The target was a DUF7683 domain-containing protein from Pseudomonas.

Target sequence: MKHVIEVFDRQTEDLLLTVDVPASRRKALRALMNWQQPDDEFDGHDLSSEQVKVLEDWTGKSLLGANNVVQLVCTE

Starting nanobody, numbered sequentially along the chain like the target: EVQLVESGGGLVQAGGSLRLSCAASGFTSDNILFTWYRQAPGKEREWVAAIYGSDDTDYADSVKGRFTISRDNSKNTVYLQMNSLKPEDTAVYYCNVVEILSRNDVYNYWGQGTQVTVSS

Backbone model:
């Protein structure tokens, strides 16, 4: 199971960037997402700015931006 | 109010050991993520070690096998045991706590840091 952060341009919907979430961070990711159902981790999720800021710390990548839409997806 | 207090930093010779502590208080959620970061002069802050729960630990490659993160659940205190210290470990070490109440209520707290200096 693998989670990927996808950054899109808000207006064009172009995919600008993908960043992997380290597999070792899976339990931390579950906590950050506050998933309540077993199947939540398999769905795609829009990320809040608060969640994105934490993920920037984990990955060392710049993700947040005024024109960015940031999503978390599961790639099996 | 949430408080983070780091302690245990100091001056040590290469090959030595130090134990850092991060005492955390004032949280209203049991969904708390602990991470140690460090920042050397002129460098970006980097994560070092993290713990979620009692046994979900992770380490940066540069410290694996030398550093151990642990947690005292009764005191909500996290420790970083640093062994076989090298001069390149010299940095200010920061305790970071992420408290998650919901997807829109994620709170990120940082301590003021504790200096670790490793002399050759």
């Amino acid at each position: 199971m693998k989670h990927v952060i996808e950054v899109f341009d808000r207006q064009t919907e172009d995919l600008l960037l993908t960043v992997d979430v380290p597999a070792s961070r899976r339990k931390a990711l579950r906590a950050l997402m506050n998933w309540q159902q077993p199947d939540d981790e398999f769905d795609g999720h829009d990320l809040s700015s608060e969640q994105v800021k934490v993920l920037e710390d984990w990955t060392g990548k710049s993700l947040l931006g005024a024109n960015n839409v940031v999503q978390l997806v599961c790639t099996e | 109010e949430v408080q983070l207090v780091e302690s245990g930093g100091g001056l040590v010779q290469a090959g030595g050991s130090l134990r850092l502590s991060c005492a955390a208080s004032g949280f209203t959620s049991d969904n708390i993520l602990f991470t140690w970061y460090r920042q050397a002069p002129g460098k970006e802050r980097e994560w070092v070690a993290a713990i979620y729960g009692s046994d979900d630990t992770d380490y940066a490659d540069s410290v694996k096998g030398r550093f151990t993160i642990s947690r005292d659940n009764s005191k909500n205190t996290v420790y970083l045991q640093m062994n076989s210290l090298k001069p390149e470990d010299t940095a200010v070490y920061y305790c970071n706590v992420v408290e998650i109440l919901s997807r829109n209520d994620v709170y990120n707290y940082w301590g003021q840091g504790t200096q670790v200096t490793v002399s050759s």

Every structure and binding effect here was computed, and none was observed in an experiment.

The first mutant paired L33→Y in CDR1 with D58→E in CDR2, and the way I read the prediction, it was a non-event for binding. The binder's D58 had hydrogen-bonded to target S24. The longer glutamate reached further, forming a salt bridge with target R25 and hydrogen bonds to the backbone of R26, K27 and A28. Meanwhile, Y33 kept leucine's contact with target A28 but lost the one with W58. The effects may have cancelled, and the starting design remained the template.

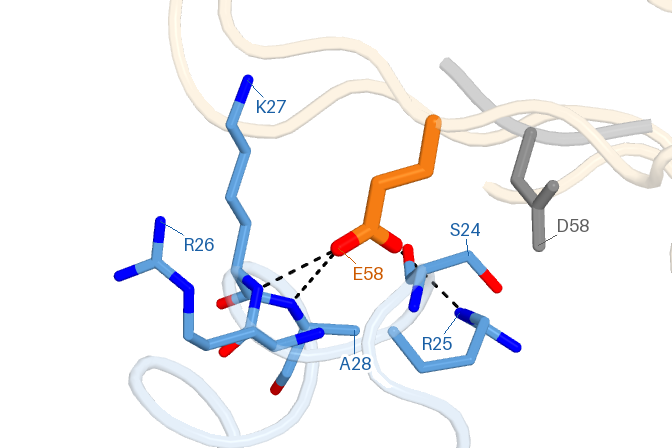
D58→E beside target residues S24 to A28, with the old side chain in gray, the new one in orange and the target in blue. These views use one predicted model apiece and draw its polar contacts as dashes; only those that persist from model to model count as bonds in the text.

Y52→W with D58→N, both in CDR2, seemed to hurt predicted binding. The binder's Y52 had rested against target K27 and A31, and D58 against S24. Added bulk at one position or lost charge at the other could have been responsible, but the mutant could not be placed reliably on the target.

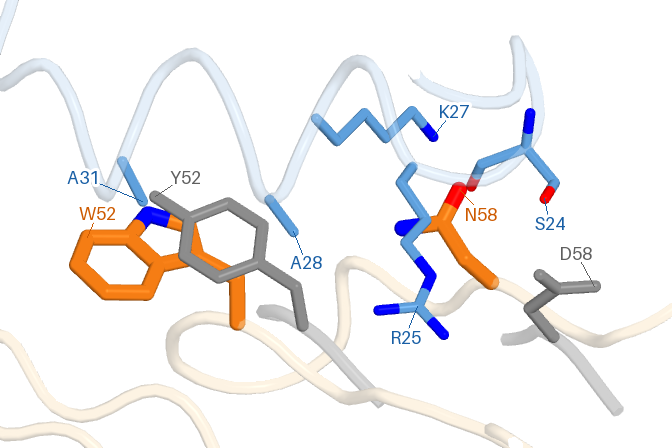
D58→N and Y52→W near target S24, R25, K27, A28 and A31.

With R103→Q and N104→K in CDR3, the modelled interaction was essentially unaffected. The binder's arginine had hydrogen-bonded to the backbone of target D46, whereas the glutamine used its own backbone to bond with S48. Position 104 only grazed the target before and after. The template stayed as it was.

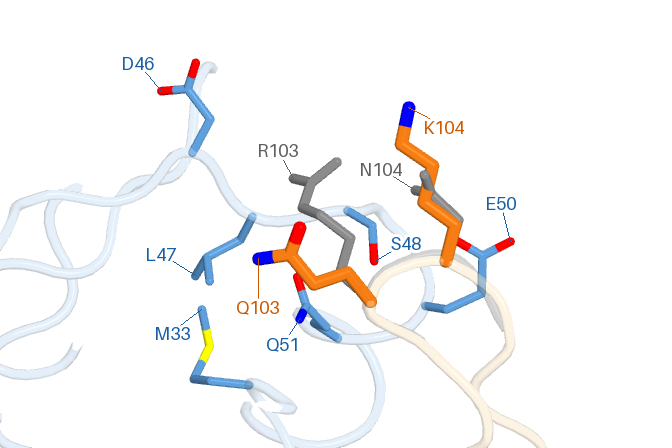
R103→Q and N104→K near target M33, D46, S48, E50 and Q51.

D30→T and I32→L in CDR1, together with I100→L in CDR3, came out as a predicted loss. Of these binder residues, only I100 had held a steady contact, against target A31 and L32. These were modest chemical changes, and with no trustworthy pose, the result went unexplained.

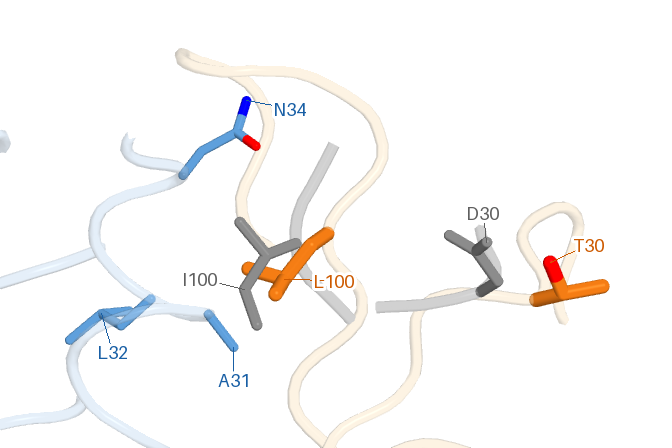
I100→L and D30→T near target A31, L32 and N34.

Combining Y52→R, N104→L and V106→S also appeared to weaken binding in the model. No reliable complex emerged, but the template suggested possible causes. Arginine would bring a positive charge close to target K27, and serine would remove the hydrophobic side chain that had touched target L32.

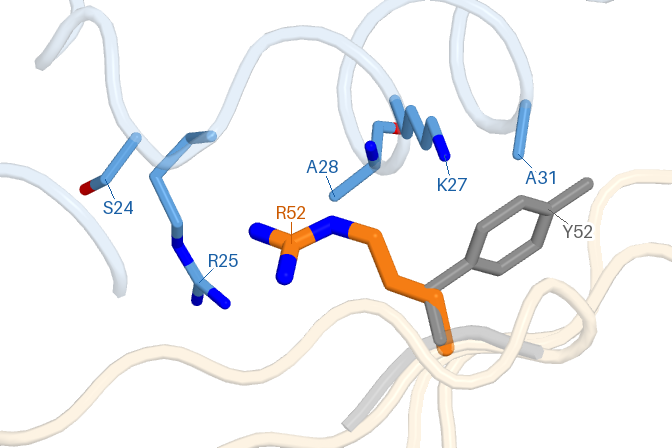
Y52→R laid onto the template's pose, near target S24, R25, K27, A28 and A31.

Under Y52→H, I100→M and S102→Y, predicted binding stayed about level, so the template was kept. The binder shifted: H52 and M100 both retained target A31 but let go of K27 and L32, respectively, and Y102 found no steady partner. New contacts from framework W47 to target R25 and W58 may have made up the difference.

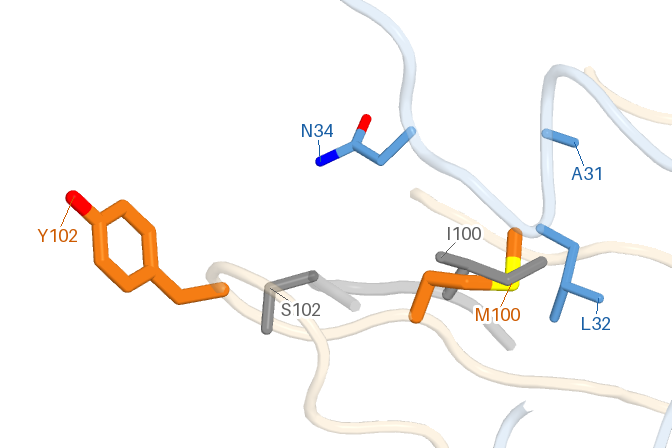
I100→M and S102→Y near target A31, L32 and N34.

L33→V with Y52→N was, by the computation, a large loss. Both mutations shrank binder side chains that had covered the target's helical surface, L33 at A28 and W58, and Y52 at K27 and A31. Losing that cover together may have been costly, though no dependable pose was available to check.

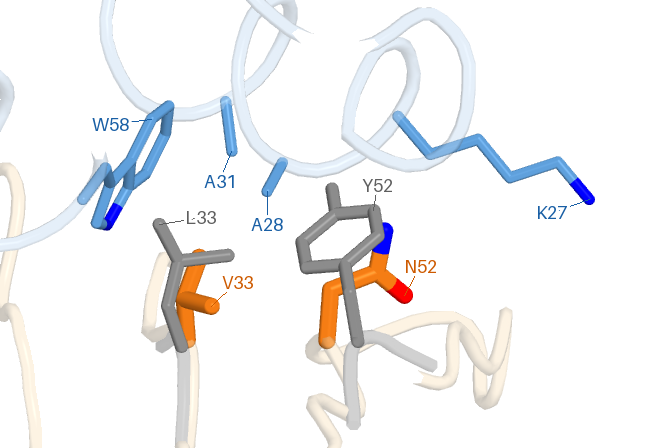
L33→V and Y52→N near target K27, A28, A31 and W58.

N31→I in CDR1, with R103→Y and N104→H in CDR3, looked harmful to predicted binding. The binder's position 31 lost its contact with target A31, Y103 gave up the hydrogen bond to D46 for glancing contacts, and H104 still only brushed S48. The binder's Y52 and V106 also came away from target A31 and L32, which new packing elsewhere apparently did not offset.

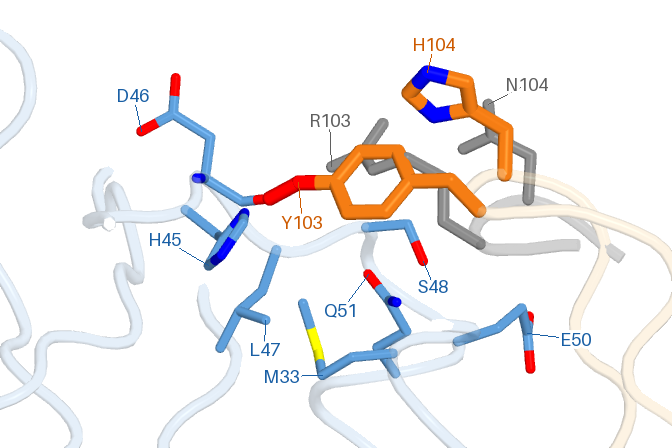
R103→Y and N104→H near target M33, H45, D46, S48 and Q51.

With Y52→T, D58→E and I100→L, the modelled interaction was favoured, and this mutant became the template. The binder's E58 again formed a salt bridge with target R25 and hydrogen-bonded to the backbone of R26, K27 and A28. Those residues begin a helix, where exposed backbone NH groups are natural partners for a carboxylate.

The smaller T52 kept target K27 and L100 kept target L32, while both left A31. The binder's W47 settled against target S24 and R25, and the backbone of its T57 bonded to K27. The glutamate was an attractive explanation, but it had brought no net gain alongside L33→Y, so the credit belonged to the combination.

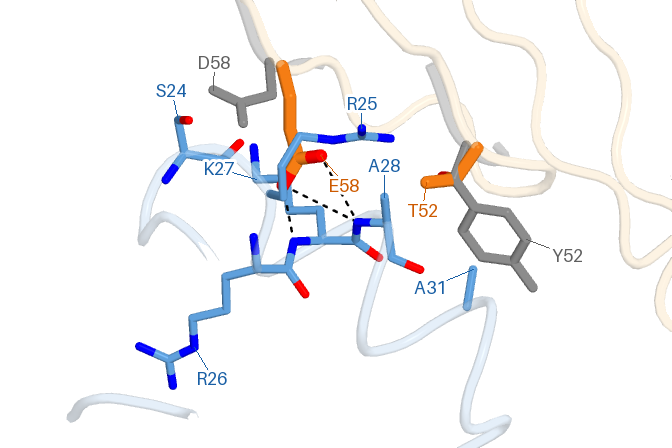
D58→E and Y52→T near target S24 to A28 and A31, with the old binder laid onto the new pose.

L33→Y with E58→Y read as a heavy predicted loss and gave no credible pose. Tyrosine at binder position 33 had been tolerated in the first mutant, where E58 was present. That pointed suspicion at position 58, since an aromatic ring could not reproduce the carboxylate's hold on target R25 and the nearby backbone.

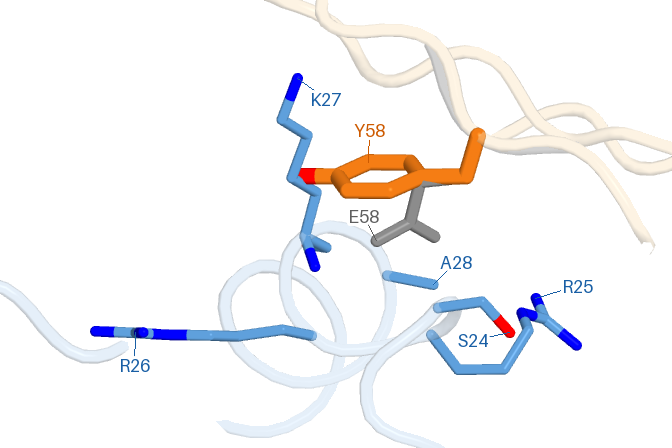
E58→Y laid onto the template's pose, beside target S24 to A28.

L33→V with T52→E seemed to damage computed binding severely. The binder's L33 had touched target A28, and T52 had touched K27. A glutamate near a lysine might sound promising, but the pose was too uncertain to show any pairing. Shortening L33 was a feature shared with an earlier large loss, although neither mutant isolated it.

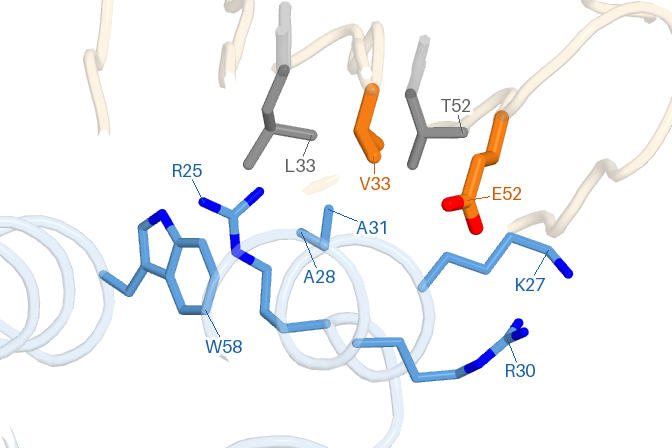
L33→V and T52→E near target R25, K27, A28, R30, A31 and W58.

Under T57→P in CDR2 and R103→P in CDR3, the interaction was predicted to be much the same, and the template did not change. The binder's P57 lost the backbone hydrogen bond to target K27. P103 lost arginine's bond to target D46 but kept a backbone bond to S48, which suggested that the arginine side chain was dispensable.

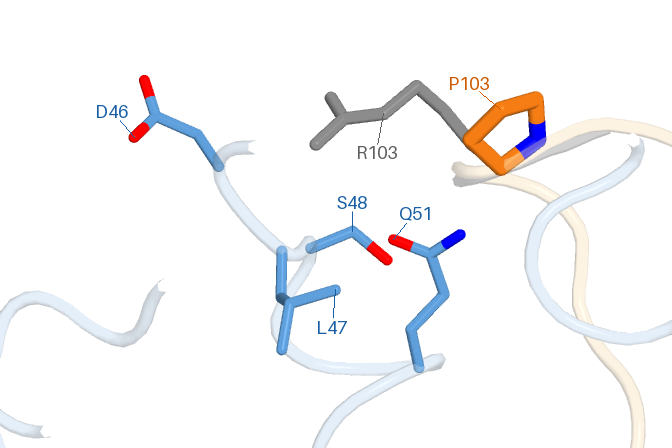
R103→P near target D46, L47, S48 and Q51.

N31→L, L33→Y and Y59→P amounted to a large loss in the prediction. The binder's N31 and Y59 had only skimmed the target, while L33 had sat against A28. Proline might have distorted the backbone next to E58, or tyrosine might have crowded target A28, but no reliable pose emerged to decide.

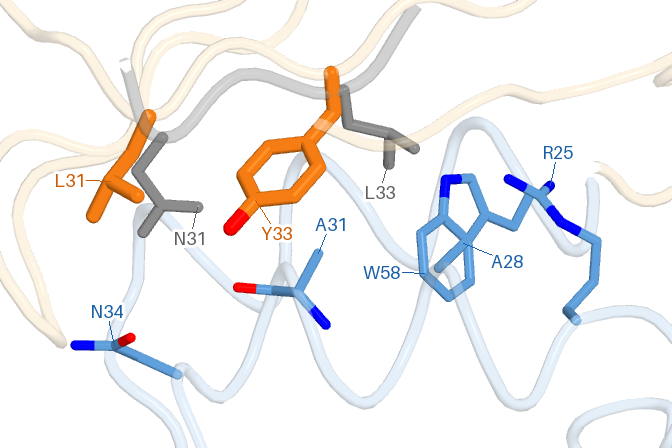
L33→Y and N31→L laid onto the template's pose, near target R25, A28, A31, N34 and W58.

N31→I with I32→L, neighbours in CDR1, seemed to help predicted binding greatly, and this mutant became the template. I31 had no steady contact, but the binder's L32 now lay against target N34, where isoleucine had lacked a partner. The pose shifted: framework Y37 gained a hydrogen bond to target W58, T52 reached A31, and L100 met N34. Contacts with target S24 and the binder's T57 bond to K27 were lost.

The benefit may have come from reseating the whole binder. Both mutations had appeared separately in losing mutants, so their value probably depended on the residues around them.

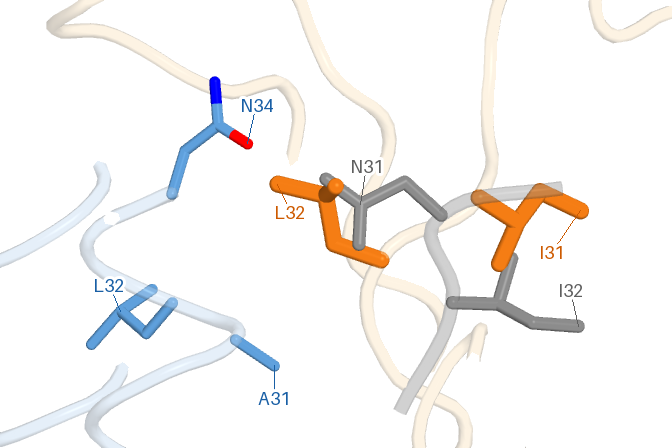
I32→L and N31→I near target A31, L32 and N34.

With L33→F, N104→T and D105→E, the modelled interaction was strongly disfavoured, and no convincing complex formed. In the template, the binder's L33 touched target A28, D105 in CDR3 hydrogen-bonded to S48, and N104 made only passing contact. A bulkier ring or a longer acid could each have spoiled a close fit.

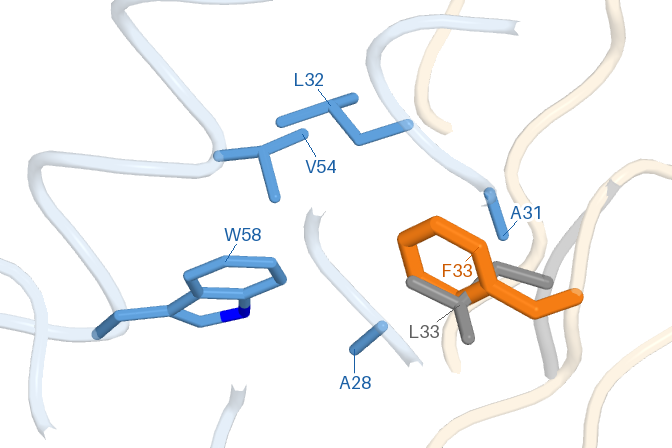
L33→F laid onto the template's pose, near target A28, A31, L32, V54 and W58.

As I read the model, L32→G, E58→D and D105→Q were a major loss. Glycine removed the binder's packing against target N34, and Q105 lost the hold on S48. The shorter D58 still bonded to the backbone of target K27 and A28 but no longer to R26. The binder's T52 also left K27. With several parts of the interface weakened together, no single mutation could be blamed.

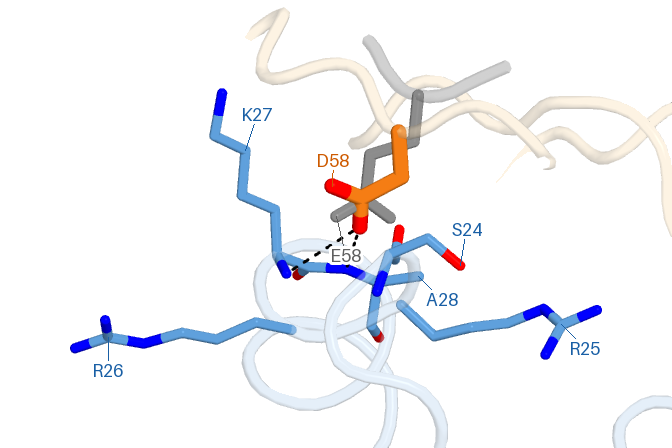
E58→D beside target S24 to A28.

D56→K in CDR2, with D105→T and N108→D in CDR3, appeared to hurt predicted binding badly. The binder's D56 had lain against target K27, so lysine would have put like charges together. The hydrogen-bonding D105 was replaced, and D108 brought an acid near target E50. These remained guesses, because the mutant had no dependable pose.

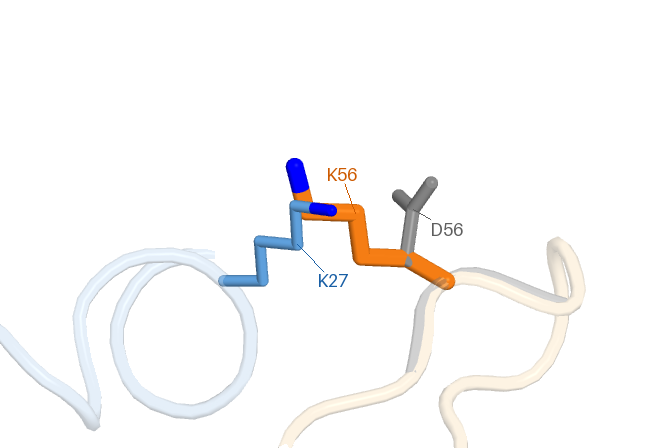
D56→K laid onto the template's pose, beside target K27.

Under L32→K, D105→S and V106→T, the computed interaction was sharply disfavoured. The binder's K32 kept the contact with target N34 and even added a hydrogen bond. However, S105 lost target S48, T106 only brushed E50 where valine had packed against it, and T52 left K27. The new hydrogen bond apparently could not compensate for the loosening elsewhere.

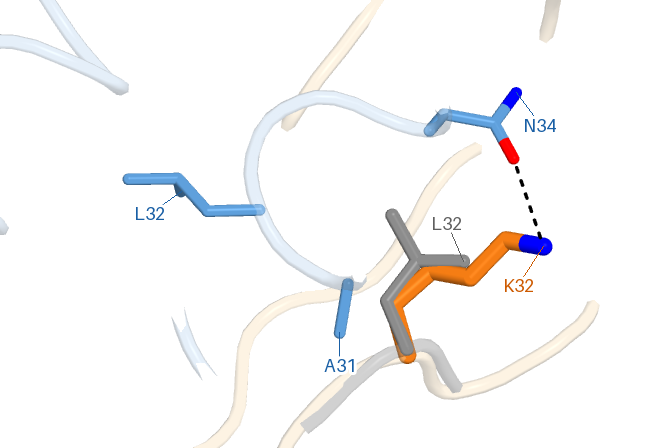
L32→K near target A31, L32 and N34.

The best design overall carried N31→I, I32→L, Y52→T, D58→E and I100→L. It was predicted to bind far better than the starting nanobody, with a confidently modelled interface.

Final sequence: EVQLVESGGGLVQAGGSLRLSCAASGFTSDILLFTWYRQAPGKEREWVAAITGSDDTEYADSVKGRFTISRDNSKNTVYLQMNSLKPEDTAVYYCNVVELLSRNDVYNYWGQGTQVTVSS

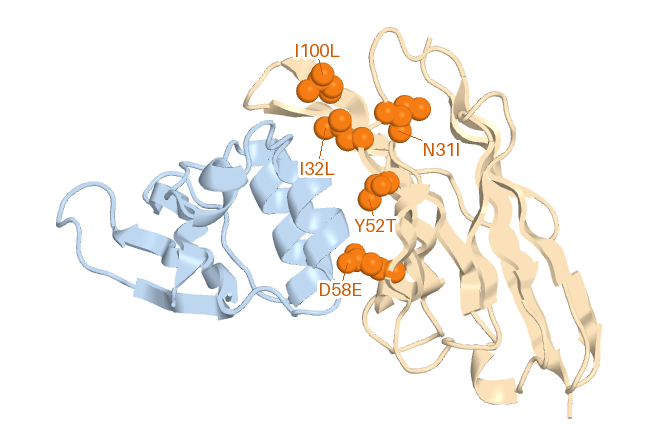
The whole final complex, with the target in pale blue, the binder in pale orange and side chains that differ from the start as orange spheres.

For this target, the predictions favoured an acidic CDR2 facing the basic stretch from R25 to K27. Glutamate at binder position 58 reached the backbone at the start of the helix, with D56 and a compact T52 against target K27, and framework W47 against R25. They also favoured leucines at binder positions 32 and 100 beside target N34, and at 33 against A28. Framework Y37 and W110 covered target D57, with Y37 also hydrogen-bonding to W58. In CDR3, the preferred residues were aspartate at 105 for target S48 and valine at 106 against E50.

The computed losses argued against replacing E58, placing positive charge near target K27, or disturbing D105, whose replacements all occurred in large losses. Changing the binder's L33 was risky too, having been tolerated only once, whereas positions 103 and 104 had room for variation. Because every mutant combined several mutations, these preferences were best supported as a set.